Recognition of a Rhizobium DUF2249 protein by a nanobody

The target was a DUF2249 domain-containing protein from Rhizobium, possibly represented by a single domain. Its site comprised two helical stretches, bearing R21, H22, I25 and F26 on one side and P48, Y51, H52 and M55 on the other, together with a loop containing D43 and H44.

Target sequence: MTVVEDHILKLDVREIPRVERHPRIFGMLNSLLPDYQLILTVDHDPVPLYYHLEMHYDGMFGWEYLSRGPEIWEVRIRRKKHEGCNCNCGGGH

Starting nanobody: QVQLVESGGGLVQAGGSLRLSCAASGFTSSLDVAAWYRQAPGKEREWVAAILLNDGRTRYADSVKGRFTISRDNAKNTVYLQMNSLKPEDTAVYYCNVLSLRDVLSRDHYWGQGTQVTVSA

The two are predicted to dock like this:
Amino acid sequence: MTVVEDHILKLDVREIPRVERHPRIFGMLNSLLPDYQLILTVDHDPVPLYYHLEMHYDGMFGWEYLSRGPEIWEVRIRRKKHEGCNCNCGGGH
Amino acid sequence: QVQLVESGGGLVQAGGSLRLSCAASGFTSSLDVAAWYRQAPGKEREWVAAILLNDGRTRYADSVKGRFTISRDNAKNTVYLQMNSLKPEDTAVYYCNVLSLRDVLSRDHYWGQGTQVTVSA
């Protein structure tokens, strides 16, 4: 089942026009299921995107550099799941 | 043209305090984030703290959490880094960085020249 196994989206923004980049990035990020990830390829360090996610998505996404340039930058942006939460405090929900 | 000038660095003994300032001028439109970074000799630049300029939300690196405070004075267009309980490991050149979030893939963001902080044992 390709849908069940397809947990990685890829986007190389070097191949698309600048005006299409923002909608494509956020369209893909907003569609990520927990534990799914977007691998973004760009030609520079996308520092503003990092801050946008940290400040406006309230820690929903993990950020990991896979390549740090100088010519090709790759970032893994993972939709976090809340499995790190211990919900056994007091034995109820 | 945006210009950033850092100041407030110096030599201080371990356990001491310094307040860094980043004065910004030349703004023509909204900037969204101000941040402090630092770079020690032979090391990569390290993020330290950030503040959202419109609502004051802050984030800190774990290595400085509880010791450093980033703040903003809107009347002066200035961002501060209050550094308390300084350690020799905090020795670095500190850089202010400001940027807009309008284009999340923009290369257009601004750095100051840096201010040296040296913490003696």

All structures and binding outcomes here were predicted in silico from a model of the interface, and none was measured. Residues are numbered sequentially along each chain, without an antibody numbering scheme. Every replacement was in the nanobody, and each mutant was made from and compared with the best design so far, called the baseline.

1. L101→I with V104→G, both in CDR3, was strongly disfavored by the calculation. In the baseline, L101 lay against target P48 and H52, while V104 nestled among target H22, F26, L49 and H52 and formed a main-chain hydrogen bond with L49. The mutant could not be placed reliably. Glycine probably emptied that hollow and loosened the loop, although isoleucine may have contributed.

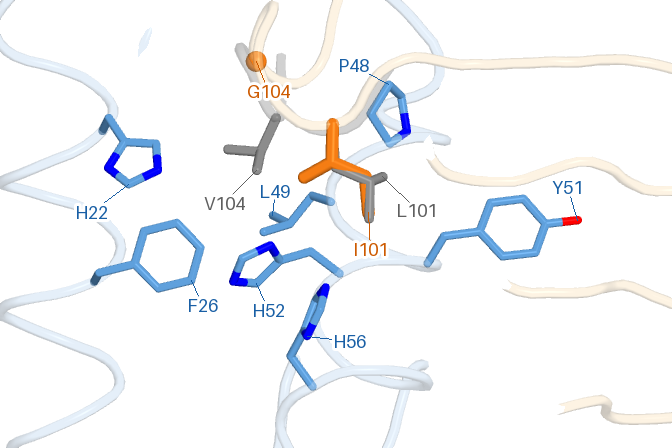
V104→G and L101→I are laid onto the earlier design's pose near target H22, F26, P48 and H52, with old side chains gray, new ones orange and target residues blue. Dashes in these pictures mark polar contacts in a single prediction; only those that persist from model to model count as bonds in the text.

2. S29→A in CDR1 made essentially no difference to the prediction, and the baseline stood. Neither side chain touched the target consistently. Elsewhere, nanobody A35 and W47 gained packing against target Y51, without evident benefit.

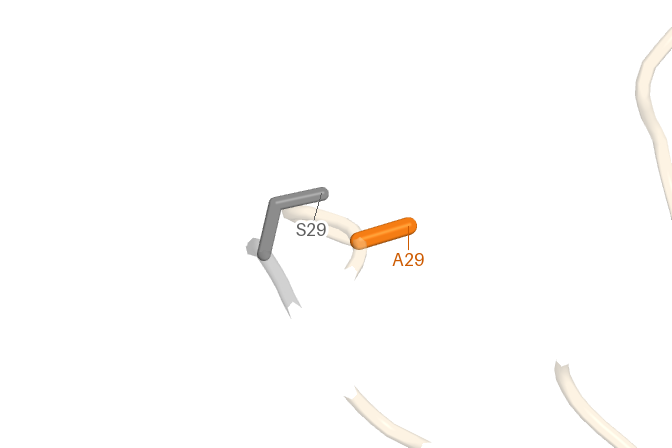
S29→A is shown with no target residue near enough to draw.

3. V104→I was expected neither to help nor to hurt, and was not adopted. Isoleucine kept valine's contacts, reached target I25 and added a main-chain hydrogen bond to target H22. The hollow apparently had room for an extra carbon but did not reward it.

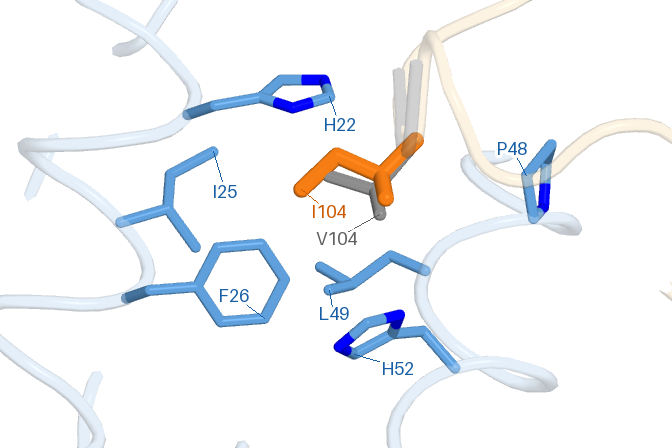
V104→I is shown among target H22, I25, F26, L49 and H52.

4. The calculation disfavored L105→I in CDR3. Leucine had rested on target V13, R21 and I25, with its main chain hydrogen-bonded to target H44; the mutant had no dependable binding geometry. Since the two side chains are isomers, shape was the likely cause: isoleucine branches next to the backbone, which may suit this pocket poorly.

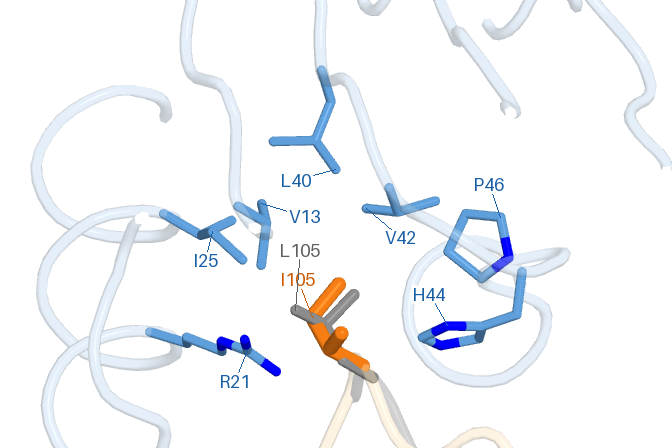
L105→I is shown beside target V13, R21, I25 and H44.

5. S30→G, L52→D, L101→F and V104→I were together expected to hurt, and their pose was uncertain. S30 in CDR1 had made no lasting contact, and isoleucine at 104 had been tolerated alone. Suspicion therefore fell on the charge introduced where CDR2 residue 52 had packed against target M55, or on the bulkier ring at 101.

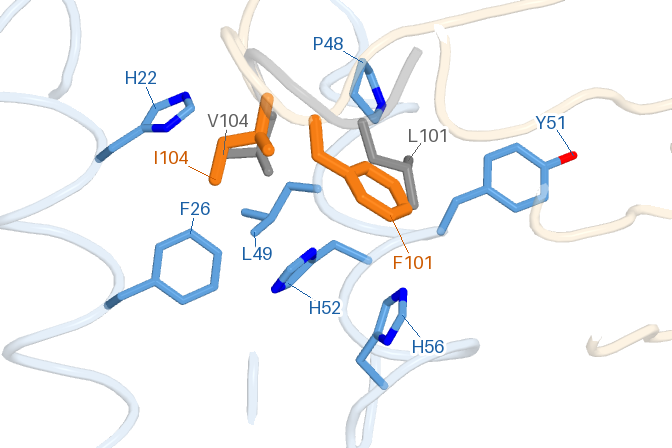
V104→I and L101→F are shown near target H22, F26, P48, Y51 and H52.

6. R57→K in CDR2 was favored by the calculation and became the baseline. Lysine preserved arginine's hydrogen bond to the main chain of target M55 and added a salt bridge to target D58, while nanobody L52 gained contact with target H56. Better charge pairing in this setting was a plausible explanation.

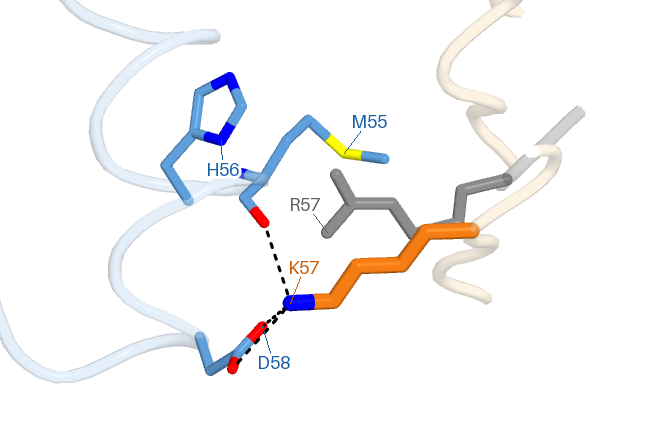
R57→K is shown with target M55, H56 and D58.

7. R59→F in CDR2 with V104→F was expected to hurt badly, and no reliable complex emerged. R59 had engaged target E54 through a salt bridge and a hydrogen bond to its main chain, neither of which a phenyl ring can supply. The other ring may have crowded the hollow by target F26 and L49, but the effects were not separated.

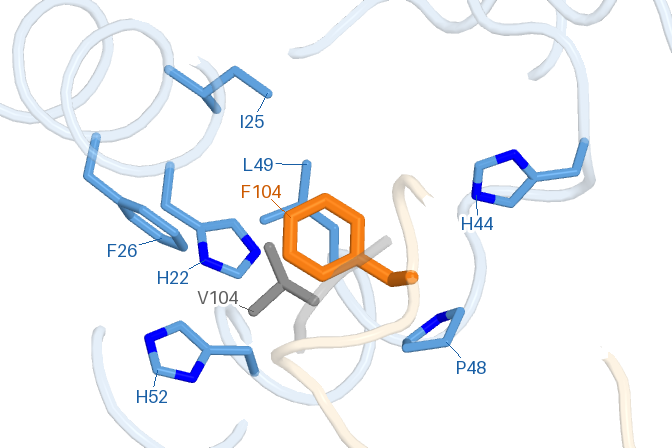
V104→F is shown among target H22, F26, L49 and H52.

8. L52→P was heavily disfavored. Leucine had covered target M55 and H56, whereas the proline mutant found no convincing pose. Proline has little reach, lacks an amide hydrogen and restricts the backbone, so it may have distorted CDR2 as well as giving up that packing.

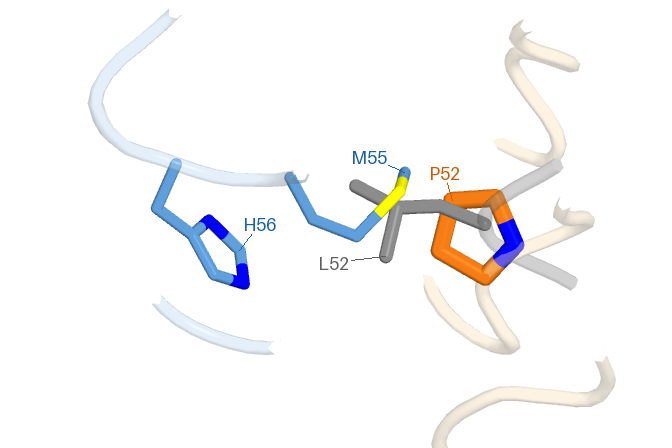
L52→P is shown next to target M55 and H56.

9. The calculation strongly disfavored K57→P with L105→I, leaving the binding mode unresolved. Proline removed the charge that had paired with target D58, and isoleucine at 105 had already been unfavorable alone. Both replacements probably contributed.

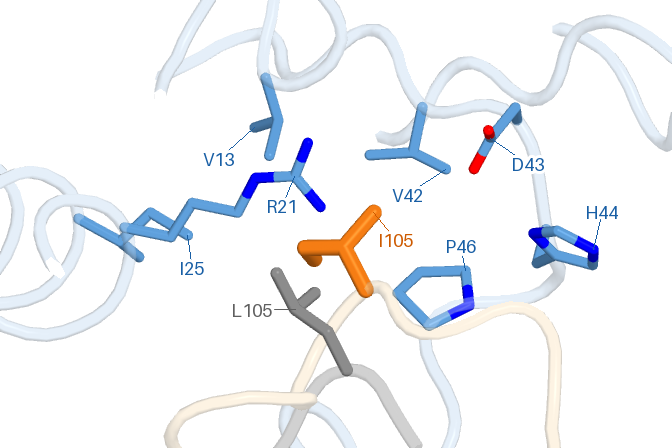
L105→I is shown near target V13, R21, I25 and H44.

10. V33→P in CDR1 was expected to hurt considerably. Valine had been one of several nanobody residues surrounding target Y51, and the mutant could not be docked with confidence. Because the two side chains are similar in size, backbone strain seemed a likelier cause than lost bulk.

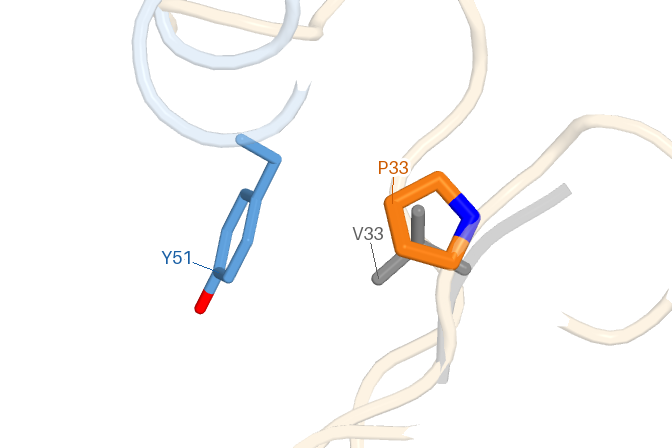
V33→P is laid onto the earlier design's pose beside target Y51.

11. L99→A with H109→Y, both in CDR3, was strongly favored, and the pair was carried forward. Histidine had only grazed target V47, but tyrosine spread over target D45, V47 and P48 and hydrogen-bonded to the D45 main chain. Alanine gave up target P48 while staying against Y51, perhaps making room for the ring. In the nanobody framework, E44 gained a salt bridge to target R68 and W47 met target Y50 and E54, although L101 in CDR3 slipped off target H52. The benefit could not be assigned to either replacement alone.

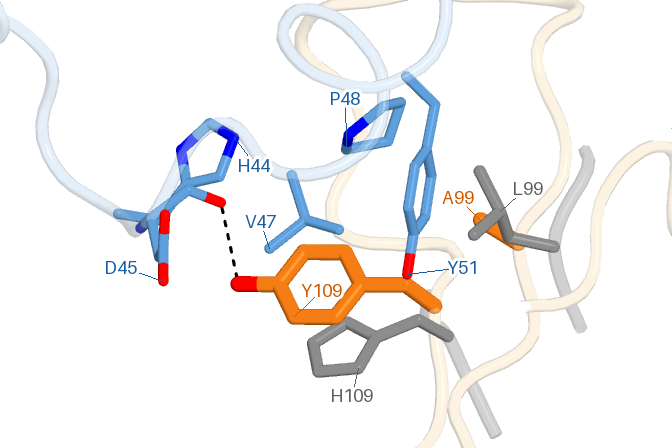
H109→Y and L99→A are shown with target D45, V47, P48 and Y51.

12. Combining N97→F, L101→F, S106→E and Y109→H in CDR3 was expected to hurt greatly. F97 touched target V47 and Y51 but lacked asparagine's hydrogen bond to Y51, and F101 extended from target P48 to Y51 and H52. E106 gained a salt bridge to target R18 but lost the main-chain bond to H44. H109 retained only target V47, and the recently gained framework contacts disappeared. The added packing and charge pairing apparently failed to offset these losses.

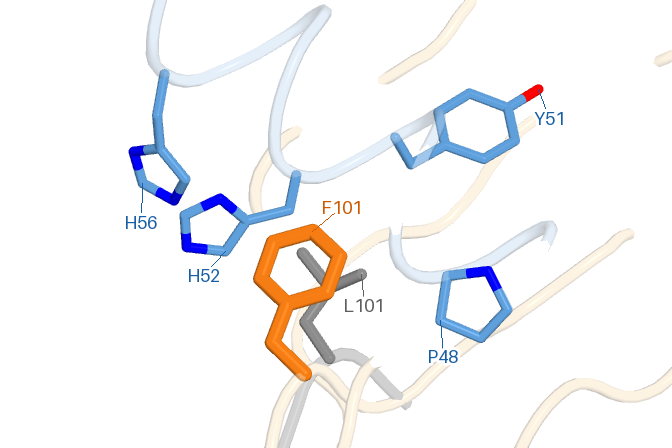
L101→F is shown against target P48, Y51 and H52.

13. S29→A, S30→G, L52→R and L105→F were jointly expected to help, and this mutant became the baseline. Positions 29 and 30 remained out of steady contact, and arginine lay on target M55 as leucine had. Phenylalanine kept leucine's contacts and also reached target H22, L40 and V42. Nanobody L101 gained target Y51 and H52, while W47 and A50 lost some packing. Fuller occupation of the pocket at 105 was the most evident explanation, though it was not tested alone.

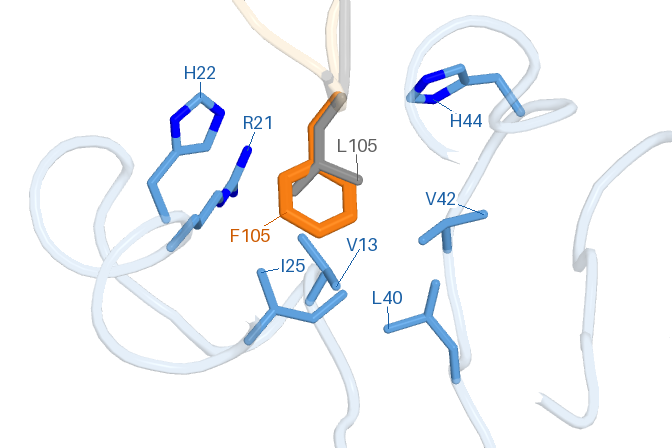
L105→F is shown among target V13, R21, H22, I25, L40 and V42.

14. L101→V with S106→Y was sharply disfavored, and no trustworthy pose was obtained. Leucine had spanned target P48, Y51 and H52, a distance the shorter valine might not cover. Tyrosine may also have disturbed the main-chain hydrogen bond from position 106 to target H44.

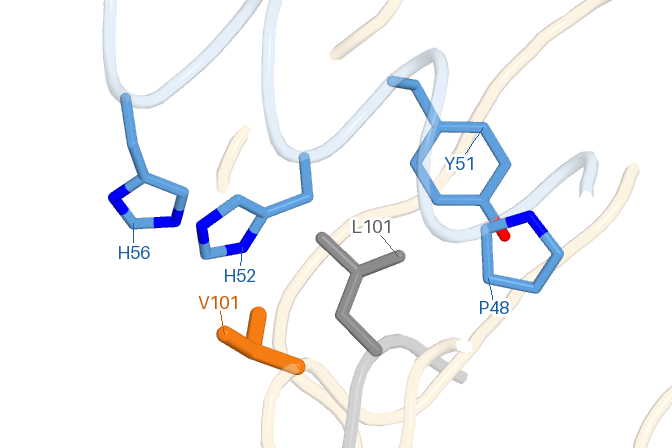
L101→V is shown near target P48, Y51 and H52.

15. The calculation was indifferent to I51→Y in CDR2, which was not kept. Both side chains merely brushed target M55, suggesting that this position offered little to recognition. Nanobody L101 lost contact with target H52 at no evident cost.

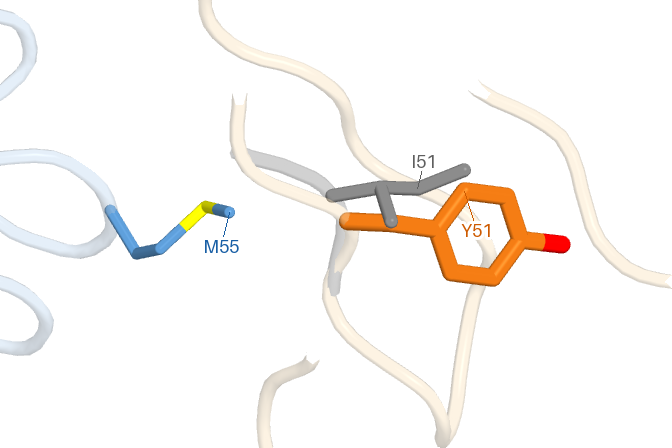
I51→Y is shown beside target M55.

16. K57→R left the prediction about the same, so lysine stayed. Arginine now reproduced its packing on target M55, its hydrogen bond to that residue's main chain and its salt bridge to target D58. The earlier advantage of lysine thus seemed to depend on context, with either cation serving once it reached D58.

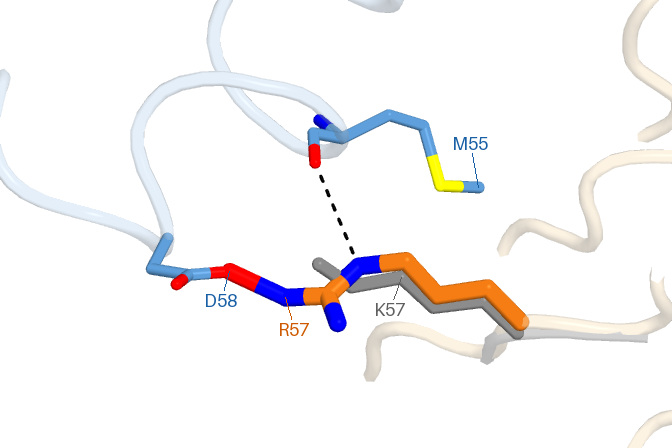
K57→R is shown with target M55 and D58.

17. V33→L, F105→L, R107→A and Y109→H were collectively expected to hurt substantially. L33 added contacts with target H52 and H56, but L105 lost target V13, H22, L40 and V42 while picking up L49. Alanine at 107 in CDR3 forfeited the salt bridge and hydrogen bond to target D43, H109 made no steady contact, and framework Y37 lost its hydrogen bond to target Y51. Weakened anchoring along CDR3 probably outweighed the gains in CDR1.

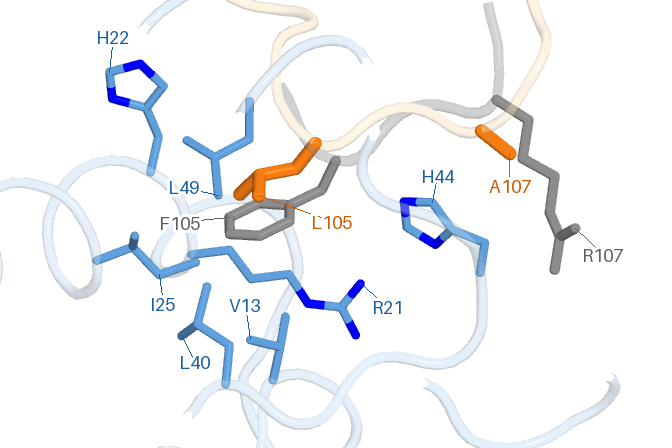
F105→L and R107→A are shown near target V13, R21, I25 and H44.

18. The calculation came out strongly against R59→M with F105→Y. Methionine still packed on target E54 and M55 but lost the salt bridge to E54 and the hydrogen bonds to the E54 and D58 main chain. Tyrosine shifted from target V13, H22, L40 and V42 toward F26 and L49, possibly because its hydroxyl was unwelcome in the nonpolar pocket. Either change could have accounted for the decline.

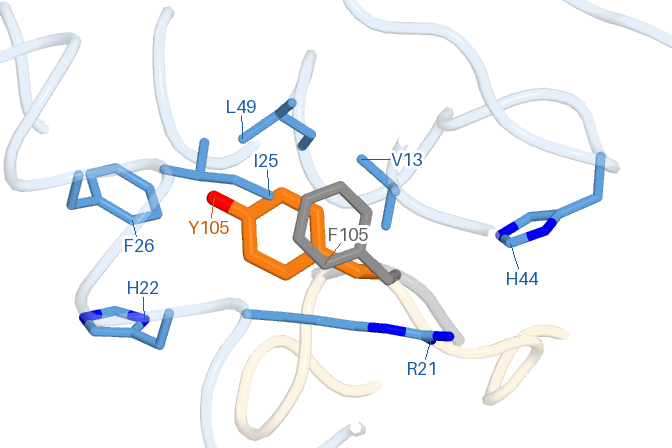
F105→Y is shown among target R21, I25, F26 and L49.

19. R52→N, V104→Y, F105→L and Y109→D were strongly disfavored as a group. N52 still touched target M55. Y104 stayed in the hollow but lost target P48 and the main-chain bond to H22, and L105 no longer reached target H22, L40 or V42. D109 kept target V47 and P48 but lost D45, whose like charge may have repelled it. The individual costs remained unknown.

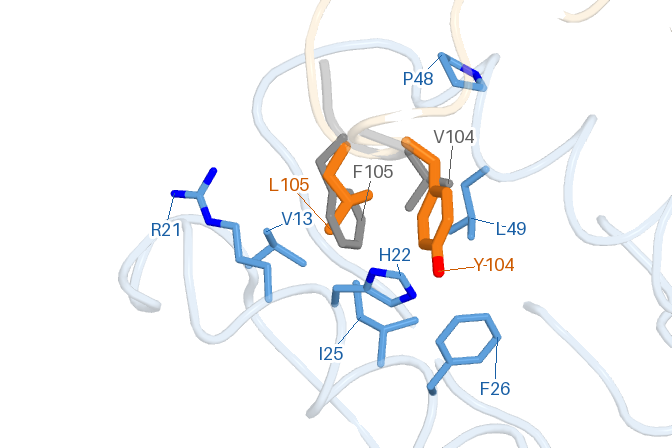
F105→L and V104→Y are shown near target V13, R21, H22, I25 and F26.

The best design was mutant 13, which carried S29→A, S30→G, L52→R, R57→K, L99→A, L105→F and H109→Y. The calculation favored it greatly over the starting nanobody and modelled its interface with confidence.

Final nanobody: QVQLVESGGGLVQAGGSLRLSCAASGFTAGLDVAAWYRQAPGKEREWVAAIRLNDGKTRYADSVKGRFTISRDNAKNTVYLQMNSLKPEDTAVYYCNVASLRDVFSRDYYWGQGTQVTVSA

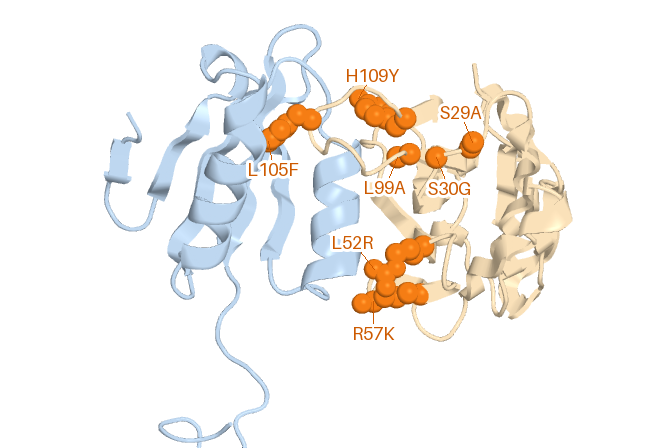
The final complex is shown with the target pale blue, the nanobody pale orange and side chains differing from the start as orange spheres.

Overall, the predictions favored a CDR3 anchored by hydrophobic side chains of the appropriate shape: valine or isoleucine at 104 beside target F26 and L49, phenylalanine at 105 reaching target V13, L40 and V42, and leucine at 101 across target P48 and H52. Tyrosine at 109, introduced with alanine at 99, covered target D45, V47 and P48. Nanobody V33 packed on target Y51, and Y37 and N97 hydrogen-bonded to it. Around these contacts, the favored designs placed cations against the target's acids, with lysine or arginine at 57 for D58, R59 for E54 and R107 for D43.

The predictions argued against proline at nanobody positions 33 and 52 and isoleucine at 105. Less certainly, because the replacements came in combinations, they also argued against glycine or aromatic rings at 104, tyrosine at 105, departures from L101 or Y109, and removal of the positive charges at 57, 59 and 107.